# Designing a minibinder against an HTH arsR-type domain

The target is an HTH arsR-type domain-containing protein from Candidatus Pacearchaeota.

Target sequence: MKNDNEMNKSLFLEQLGDTPQLRVLDFLIDNHFFDFPITAIAKGSFVSYNSLRKFFPSMINSGVVAITRRIGKSDYYRLNINHLFVKNLMRLDWSLALSGGKNNSTDEIPVLA

Starting binder: MSEKEKILEFIREHLRFYWELNQETSSYTPEELLELALEYFKKKAGRSPIYAQAYEKLKRLLQ

Computed backbone of the complex, before any changes:
Amino acid sequence: MKNDNEMNKSLFLEQLGDTPQLRVLDFLIDNHFFDFPITAIAKGSFVSYNSLRKFFPSMINSGVVAITRRIGKSDYYRLNINHLFVKNLMRLDWSLALSGGKNNSTDEIPVLA
Amino acid sequence: MSEKEKILEFIREHLRFYWELNQETSSYTPEELLELALEYFKKKAGRSPIYAQAYEKLKRLLQ
Repeated sequence: MKNDNEMNKSLFLEQLGDTPQLRVLDFLIDNHFFDFPITAIAKGSFVSYNSLRKFFPSMINSGVVAITRRIGKSDYYRLNINHLFVKNLMRLDWSLALSGGKNNSTDEIPVLA
Repeated sequence: MSEKEKILEFIREHLRFYWELNQETSSYTPEELLELALEYFKKKAGRSPIYAQAYEKLKRLLQ
């Protein structure tokens, strides 16, 4: 079980900004093989349900988020990995995770003077 | 048993997705992609148990 204090900062949010929309995208990218009801997305992205309701419909309408199934009265959603914007965003996430990893030694290139 | 197959499927789907994605814009070899996938799973392992399990499984498969 994870809590906010045990999670390291997201390189994705660090580089792009910490907004409700980007929090949701960060969560969905990390979990792109699973689908979730909207309440789980709000909880997992640390965005209030009221905030999520304001922009989530536009993510669905643009095709960035897809409905995958219905269980009872709940629709389930996941990131639409076939969408060009999503593919590029996932490539960005991939690059950020790998650039901050082992292929960088402790002697990173200094800032240009 | 079914849980172990789910981890393998998770790995396979990630490798397939990033293989296809990289064929569109870059020319990574399959070996390079496997090494990058291993590092990606390792980096994500602190954020999610499924990535930690995928890292350990892929690492064993490559040894």

All structures and binding changes here come from a model's predictions, and none has been measured.

## The first helix and the target's aromatic loop

In the E13Y variant, the predicted bond with the target is far stronger than in the starting design. E13, on the binder's first helix, only rests against the target's F33. Tyrosine keeps that contact, packs on the target's H32 and hydrogen-bonds to its side chain and backbone, while binder H14 lets go of H32. An aromatic ring with a polar tip appears well suited to this loop. The variant becomes the template, the best design so far and the basis for further edits.

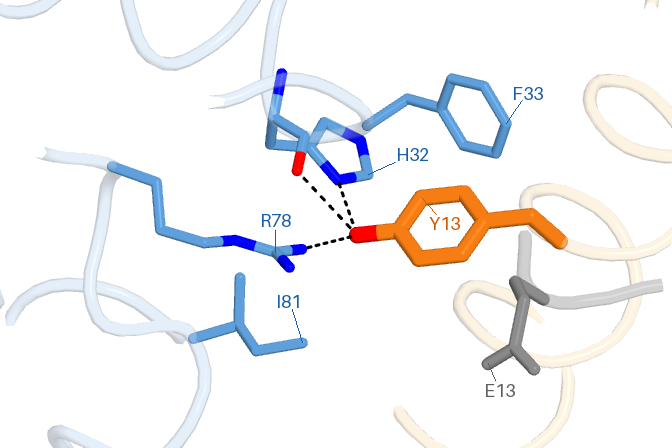
E13Y near target H32, F33, R78 and I81, with the old side chain gray, the new one orange and the target's residues blue. Throughout, dashed lines are the polar contacts of just the one model drawn; some don't hold up in repeat predictions, and the text doesn't count them.

Judged against the template, L21S confers greatly diminished predicted binding. Binder L21 lies against the target's K87, M90 and R91, with a backbone hydrogen bond to R91. Serine still hydrogen-bonds to R91 but loses the other neighbors, the binder shifts, and its Y13 stops hydrogen-bonding to target H32. Lysine and arginine have long hydrocarbon stems, so this patch is probably greasier than its charges suggest.

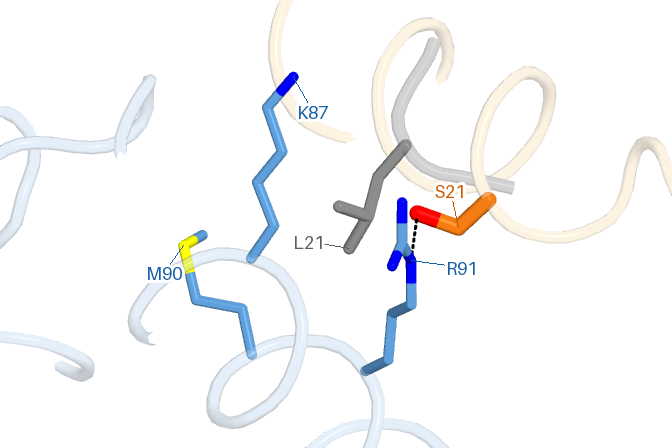
L21S beside target K87, M90 and R91.

## The second helix and its neighbors

Adding A37V+K44M to the binder should make binding much weaker. In the template's second helix, A37 grazes the target's W94, and K44 forms salt bridges with the target's D30 and D93. Methionine cannot pair with those acids, a plausible cost, but the variant yields no reliable placement and this comparison alone cannot separate the edits.

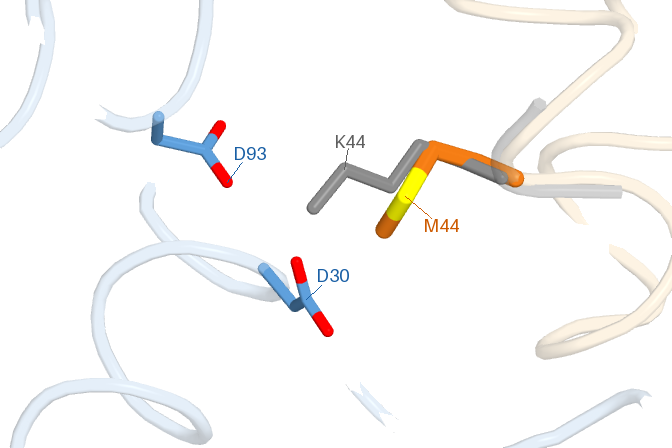
K44M near target D30 and D93, with the variant laid onto the template's pose.

Variant L36M has lower predicted affinity than the template. Leucine and methionine both lie against the target's W94 and L98, though binder Y18 loses touch with target M90. The local contacts do not explain the decline; a branched, less flexible side chain may simply fit better.

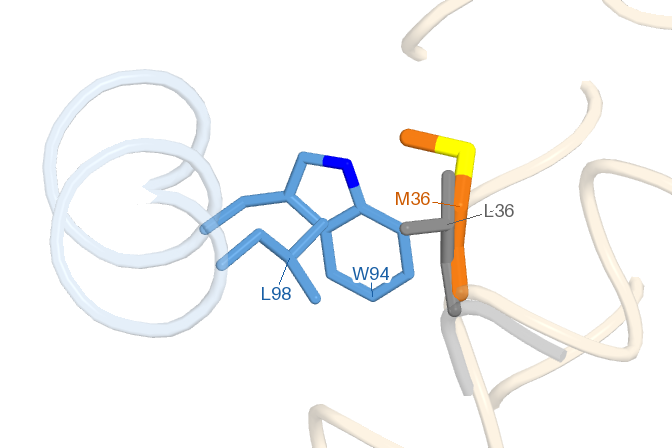
L36M beside target W94 and L98.

Per the model, E9A+F17Y probably impairs recognition severely. On the first helix, alanine gives up E9's contact with the target's F33. Tyrosine retains F17's contacts with target I81 and M90 but not H32, and the binder moves. An added hydroxyl may be awkward in this largely nonpolar spot, although neither edit is tested alone.

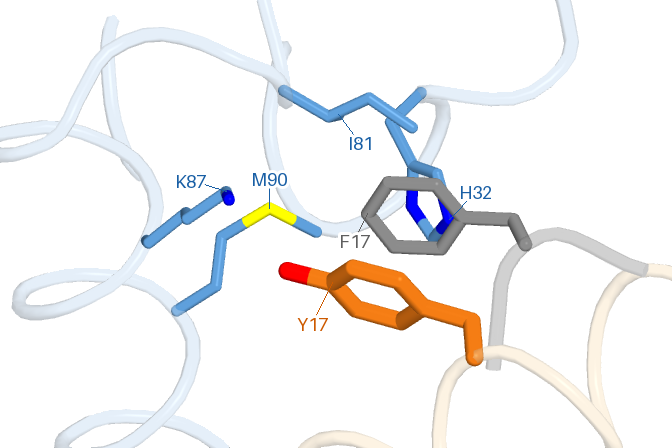
F17Y among target H32, I81, K87 and M90.

A37V on its own is predicted to bind more strongly than the template. Where alanine hardly reaches the target's W94, valine packs against it, apparently filling a small gap beside the indole ring. Binder Y18 also trades contact with target M90 for H32. This result points to K44M as the likely liability in the earlier pair. A37V is carried forward.

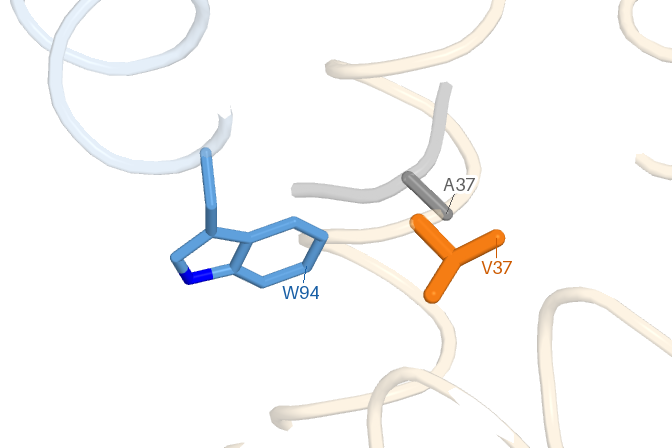
A37V against target W94.

In the L36M variant of this updated template, the modelled bond is again weaker. Methionine still meets the target's W94 and L98, but binder Y18, L21 and N22 lose interactions with target H32, R91 and W94, respectively. A new salt bridge from binder E24 to target K87 evidently does not compensate. The preference for leucine holds in both backgrounds.

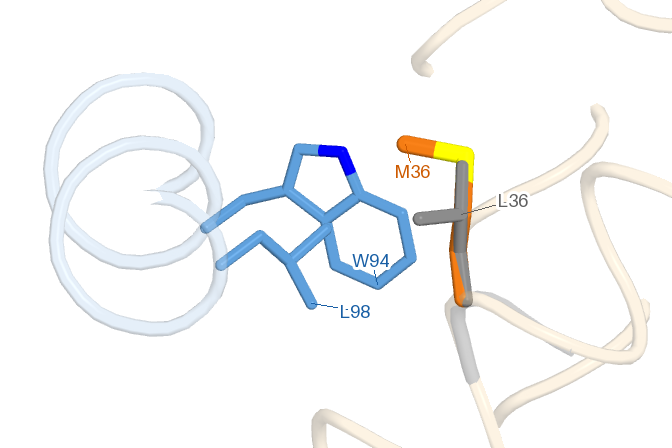
L36M near target W94 and L98, with the old binder laid onto the new pose.

## The first helix along the target's helical face

Judged against the template, L21D sharply diminishes predicted binding. Aspartate forms a salt bridge with the target's R91 but gives up leucine's packing on K87 and M90. The binder repositions, and its Y13 loses its hydrogen bonds to target H32 and its contact with F33. As with serine, a polar partner for R91 seems a poor exchange for nonpolar coverage.

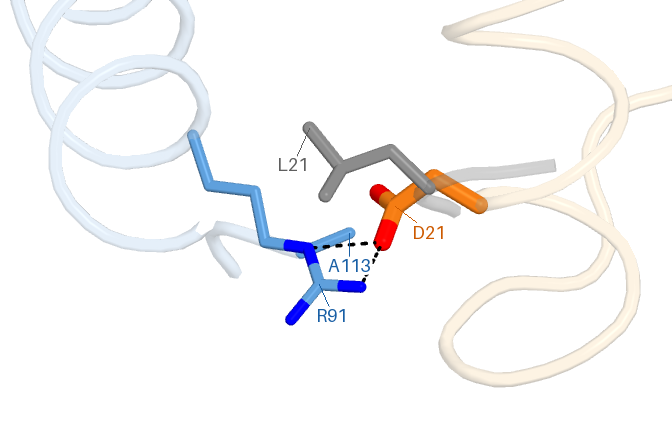
L21D with target R91 and A113, the old binder laid onto the new pose.

Adding E9A+F17T should make binding tighter. Both edits reduce direct contact: binder A9 only brushes the target's F33, and T17 only skims H32, I81 and M90, where phenylalanine packs. Meanwhile, binder Y18 regains target M90 and binder Y51 settles against target D30. A smaller residue at 17 may let its neighbors seat better, though the credit cannot be divided between the edits. Both enter the template.

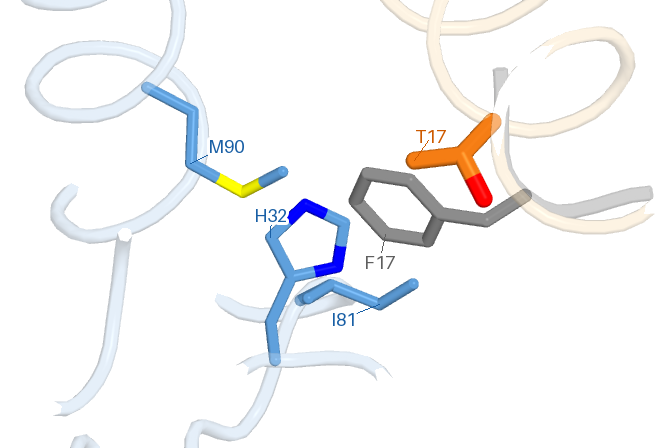
F17T near target H32, I81 and M90.

Variant T17S+Y18F has much lower computed affinity than the template. Binder Y18 hydrogen-bonds to the target's H32 and packs on H32, M90 and W94. Phenylalanine lacks the hydroxyl and sits instead on target W94, A97 and L98, while S17 also moves to W94. In this displaced arrangement, binder Y13 loses its hydrogen bonds to H32. The hydroxyl of Y18 may hold the helix in register, but losing threonine's methyl group could matter too.

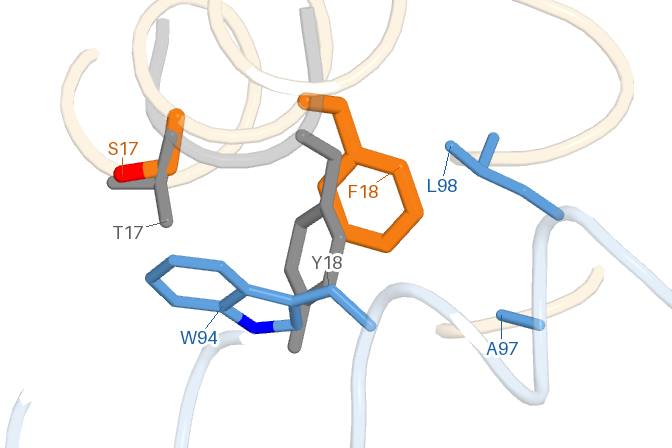
T17S+Y18F near target W94, A97 and L98, with the old binder laid onto the new pose.

## The third helix

Per the model, I50F+Y51D probably does great harm to recognition. In the template, binder I50 rests on the target's F34, and Y51 lies against target D30 and hydrogen-bonds to its backbone. The variant cannot be placed with confidence. Aspartate could repel D30 and phenylalanine could crowd F34, but their effects are not separable.

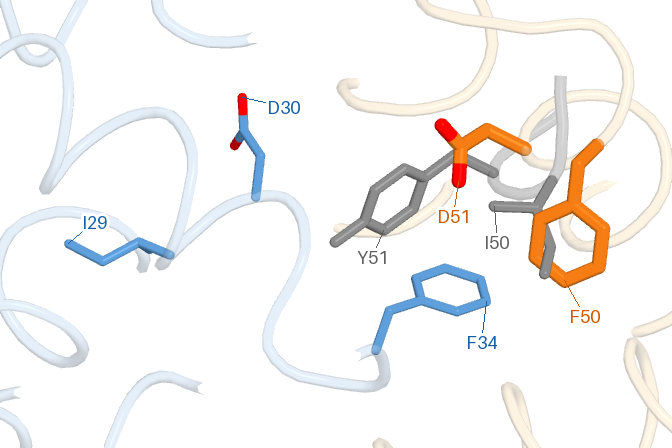
I50F+Y51D near target I29, D30 and F34, with the variant laid onto the template's pose.

K59P is predicted to bind far more weakly than the template. Neither lysine nor proline makes lasting contact with the target here, yet the binder shifts and its Y13 and Y18 each lose hydrogen bonding to target H32. Proline interrupts helical backbone bonding, so the damage probably travels through the binder's fold.

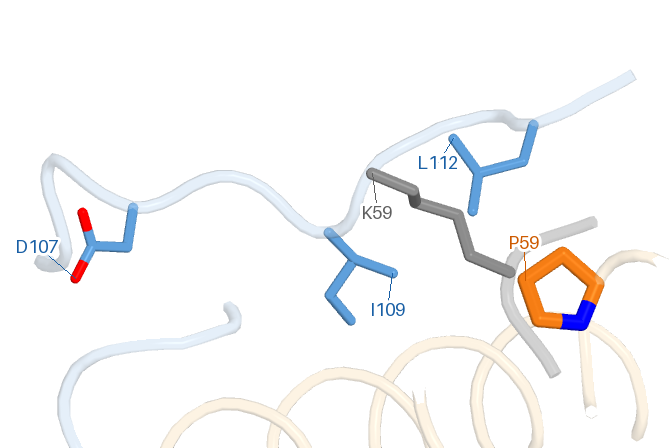
K59P with target D107, I109 and L112.

## Opposite the target's W94

In the V37G variant, the predicted bond is much weaker than in the template. Glycine all but loses valine's contact with the target's W94. Binder Y28 now reaches that tryptophan, while binder Y18 stops packing on target H32. Glycine probably leaves a gap and may also loosen the helix.

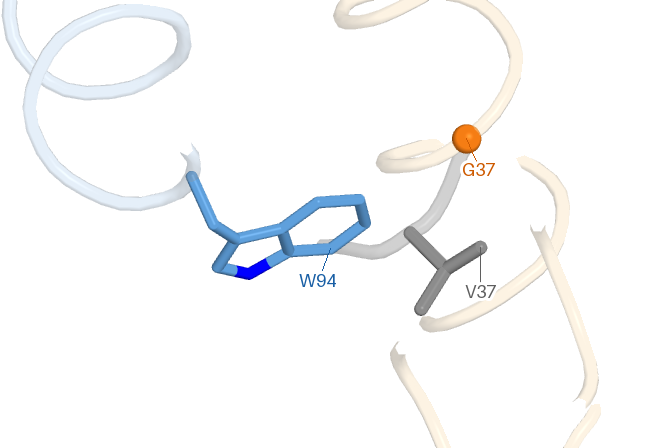
V37G opposite target W94.

Judged against the template, V37W confers greatly reduced modelled binding. Like valine, tryptophan packs on the target's W94, and binder K43 loses its packing on target A97. These changes hardly explain so large a drop, but crowding is plausible. With glycine, alanine and tryptophan all faring worse than valine, the space seems to suit a modest nonpolar side chain.

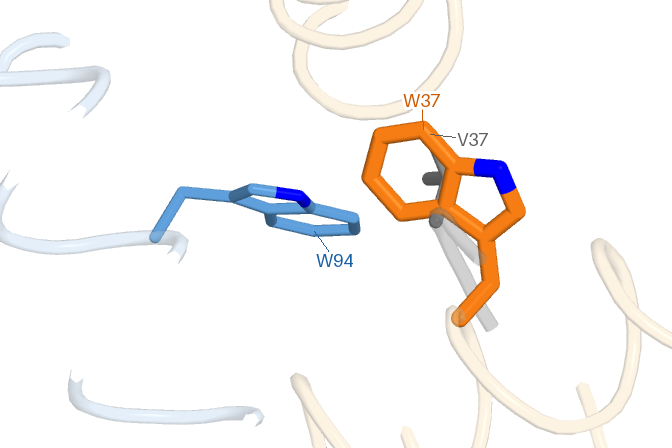
V37W opposite target W94.

## Aromatic side chains on the first helix

Adding F10Y should make binding far weaker. Binder F10 packs on the target's F33, whereas the tyrosine variant has no dependable docking position. With no contacts to compare, the cause is uncertain; the hydroxyl may disturb a snug nonpolar fit at the interface or within the binder.

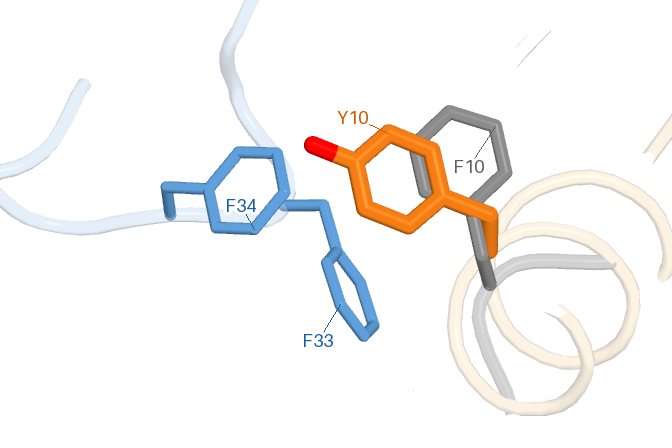
F10Y near target F33 and F34, with the variant laid onto the template's pose.

Variant Y13F+L21F has far lower predicted affinity than the template. Binder F13 lacks tyrosine's hydrogen bonds to the target's H32 and slides from F33 toward I81 and M90. Binder F21 keeps target M90 and R91 but loses K87 and the backbone bond to R91. As the binder shifts, its Y18 also leaves H32 and M90. Either the missing hydroxyl or the added bulk could be responsible.

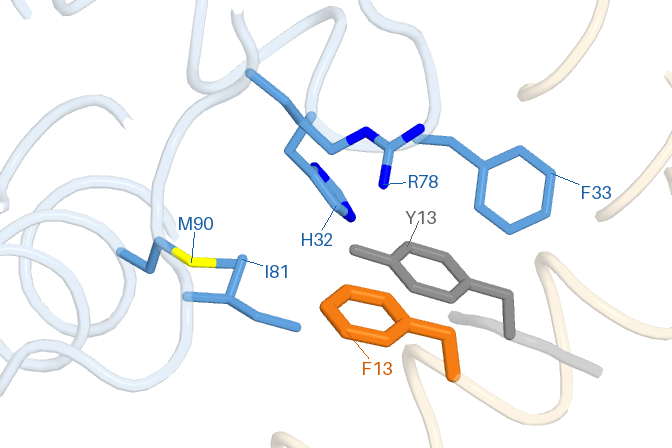
Y13F among target H32, F33, R78, I81 and M90.

Per the model, L21Y probably impairs recognition heavily. Tyrosine hydrogen-bonds to the backbone of the target's K87 and touches R91, but loses leucine's packing on K87 and M90. The binder moves, and its Y13 and Y18 no longer hydrogen-bond to target H32. Small, acidic and aromatic replacements at 21 all disturb that loop contact, suggesting that leucine's shape helps position the whole helix.

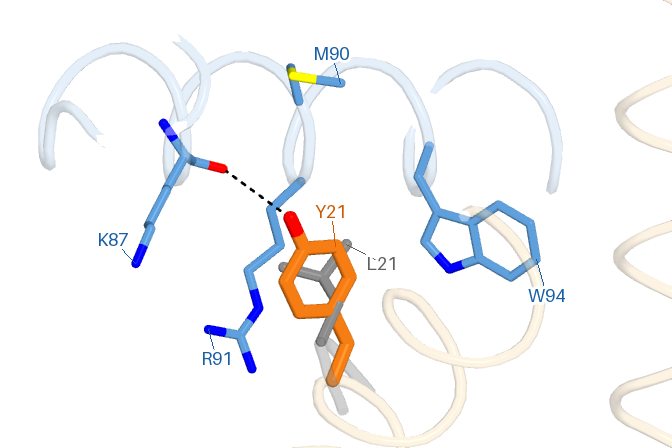
L21Y near target K87, M90, R91 and W94, with the old binder laid onto the new pose.

## The rim of the interface

K43A and the template are about equivalent in predicted binding. Alanine still touches the target's A97 but lacks lysine's hydrogen bond to its backbone. Binder E24 also loses its salt bridge with target R91, and binder E39 its contact with target L98. These interactions may be too exposed to contribute much. The template keeps K43.

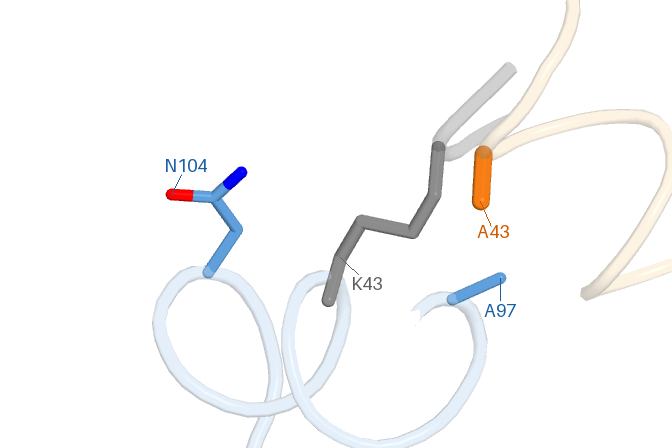
K43A near target A97 and N104.

In the E39Q+Y51H variant, the modelled bond is about as strong as in the template. Binder Q39 has only a glancing contact with the target's L98, where glutamate packs. Binder H51 scarcely meets target D30, losing tyrosine's hydrogen bond to its backbone. Binder R47 loses its salt bridge with target D26, while binder K44 gains packing on D30. Both edited positions seem tolerant, although opposing effects could cancel. Neither edit is kept.

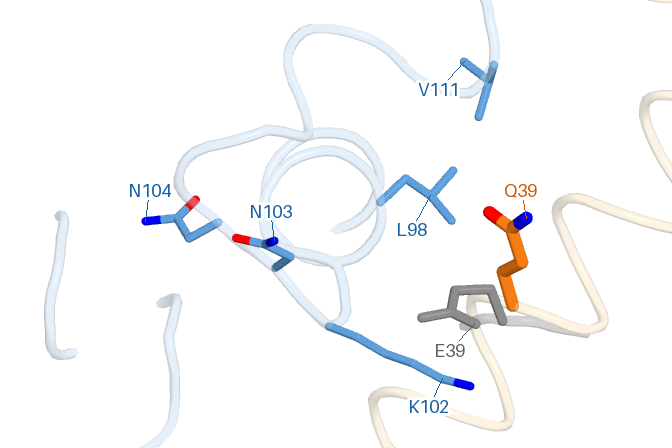
E39Q near target L98, K102, N103, N104 and V111.

## The complex as a whole

The best design overall is E9A+E13Y+F17T+A37V. It is predicted to bind far better than the starting design, with a confidently modelled interface.

Final binder: MSEKEKILAFIRYHLRTYWELNQETSSYTPEELLELVLEYFKKKAGRSPIYAQAYEKLKRLLQ

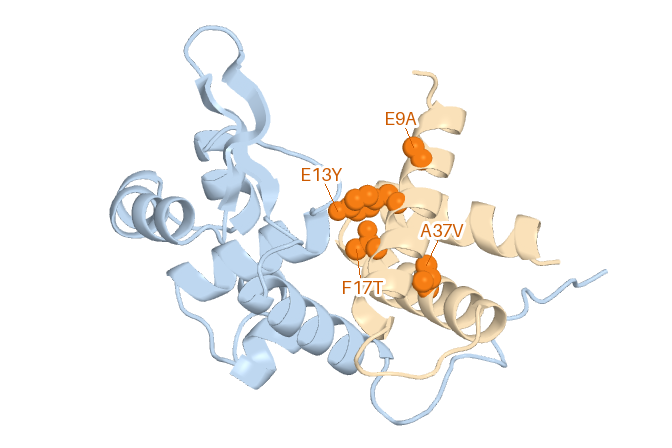
The final complex, with the target pale blue, the binder pale orange and the side chains that differ from the start as orange spheres.

## What the target asks of a binder

At the target's H32 and F33, the predictions favor aromatic binder residues: phenylalanine at 10, and tyrosines at 13 and 18 that both pack and hydrogen-bond. Beside them, threonine at 17 is favored over phenylalanine, at least together with alanine at 9.

Along the target's helix, they favor closely fitted aliphatic side chains: binder L21 against K87, M90 and R91, binder L36 against W94 and L98, and binder V37 against W94. The target's acidic D26, D30 and D93 are met by binder K44 and R47, with indirect evidence that the charge at 44 matters. Binder positions 39 and 43 appear more forgiving, as does 51 with histidine.

The predictions argue against polar or aromatic replacements at binder position 21, methionine at 36, glycine or tryptophan at 37, tyrosine at 10, the I50F+Y51D pair, and proline at 59. A new hydrogen bond or salt bridge does not appear to repay an edit that unseats the binder's first helix from the target's H32.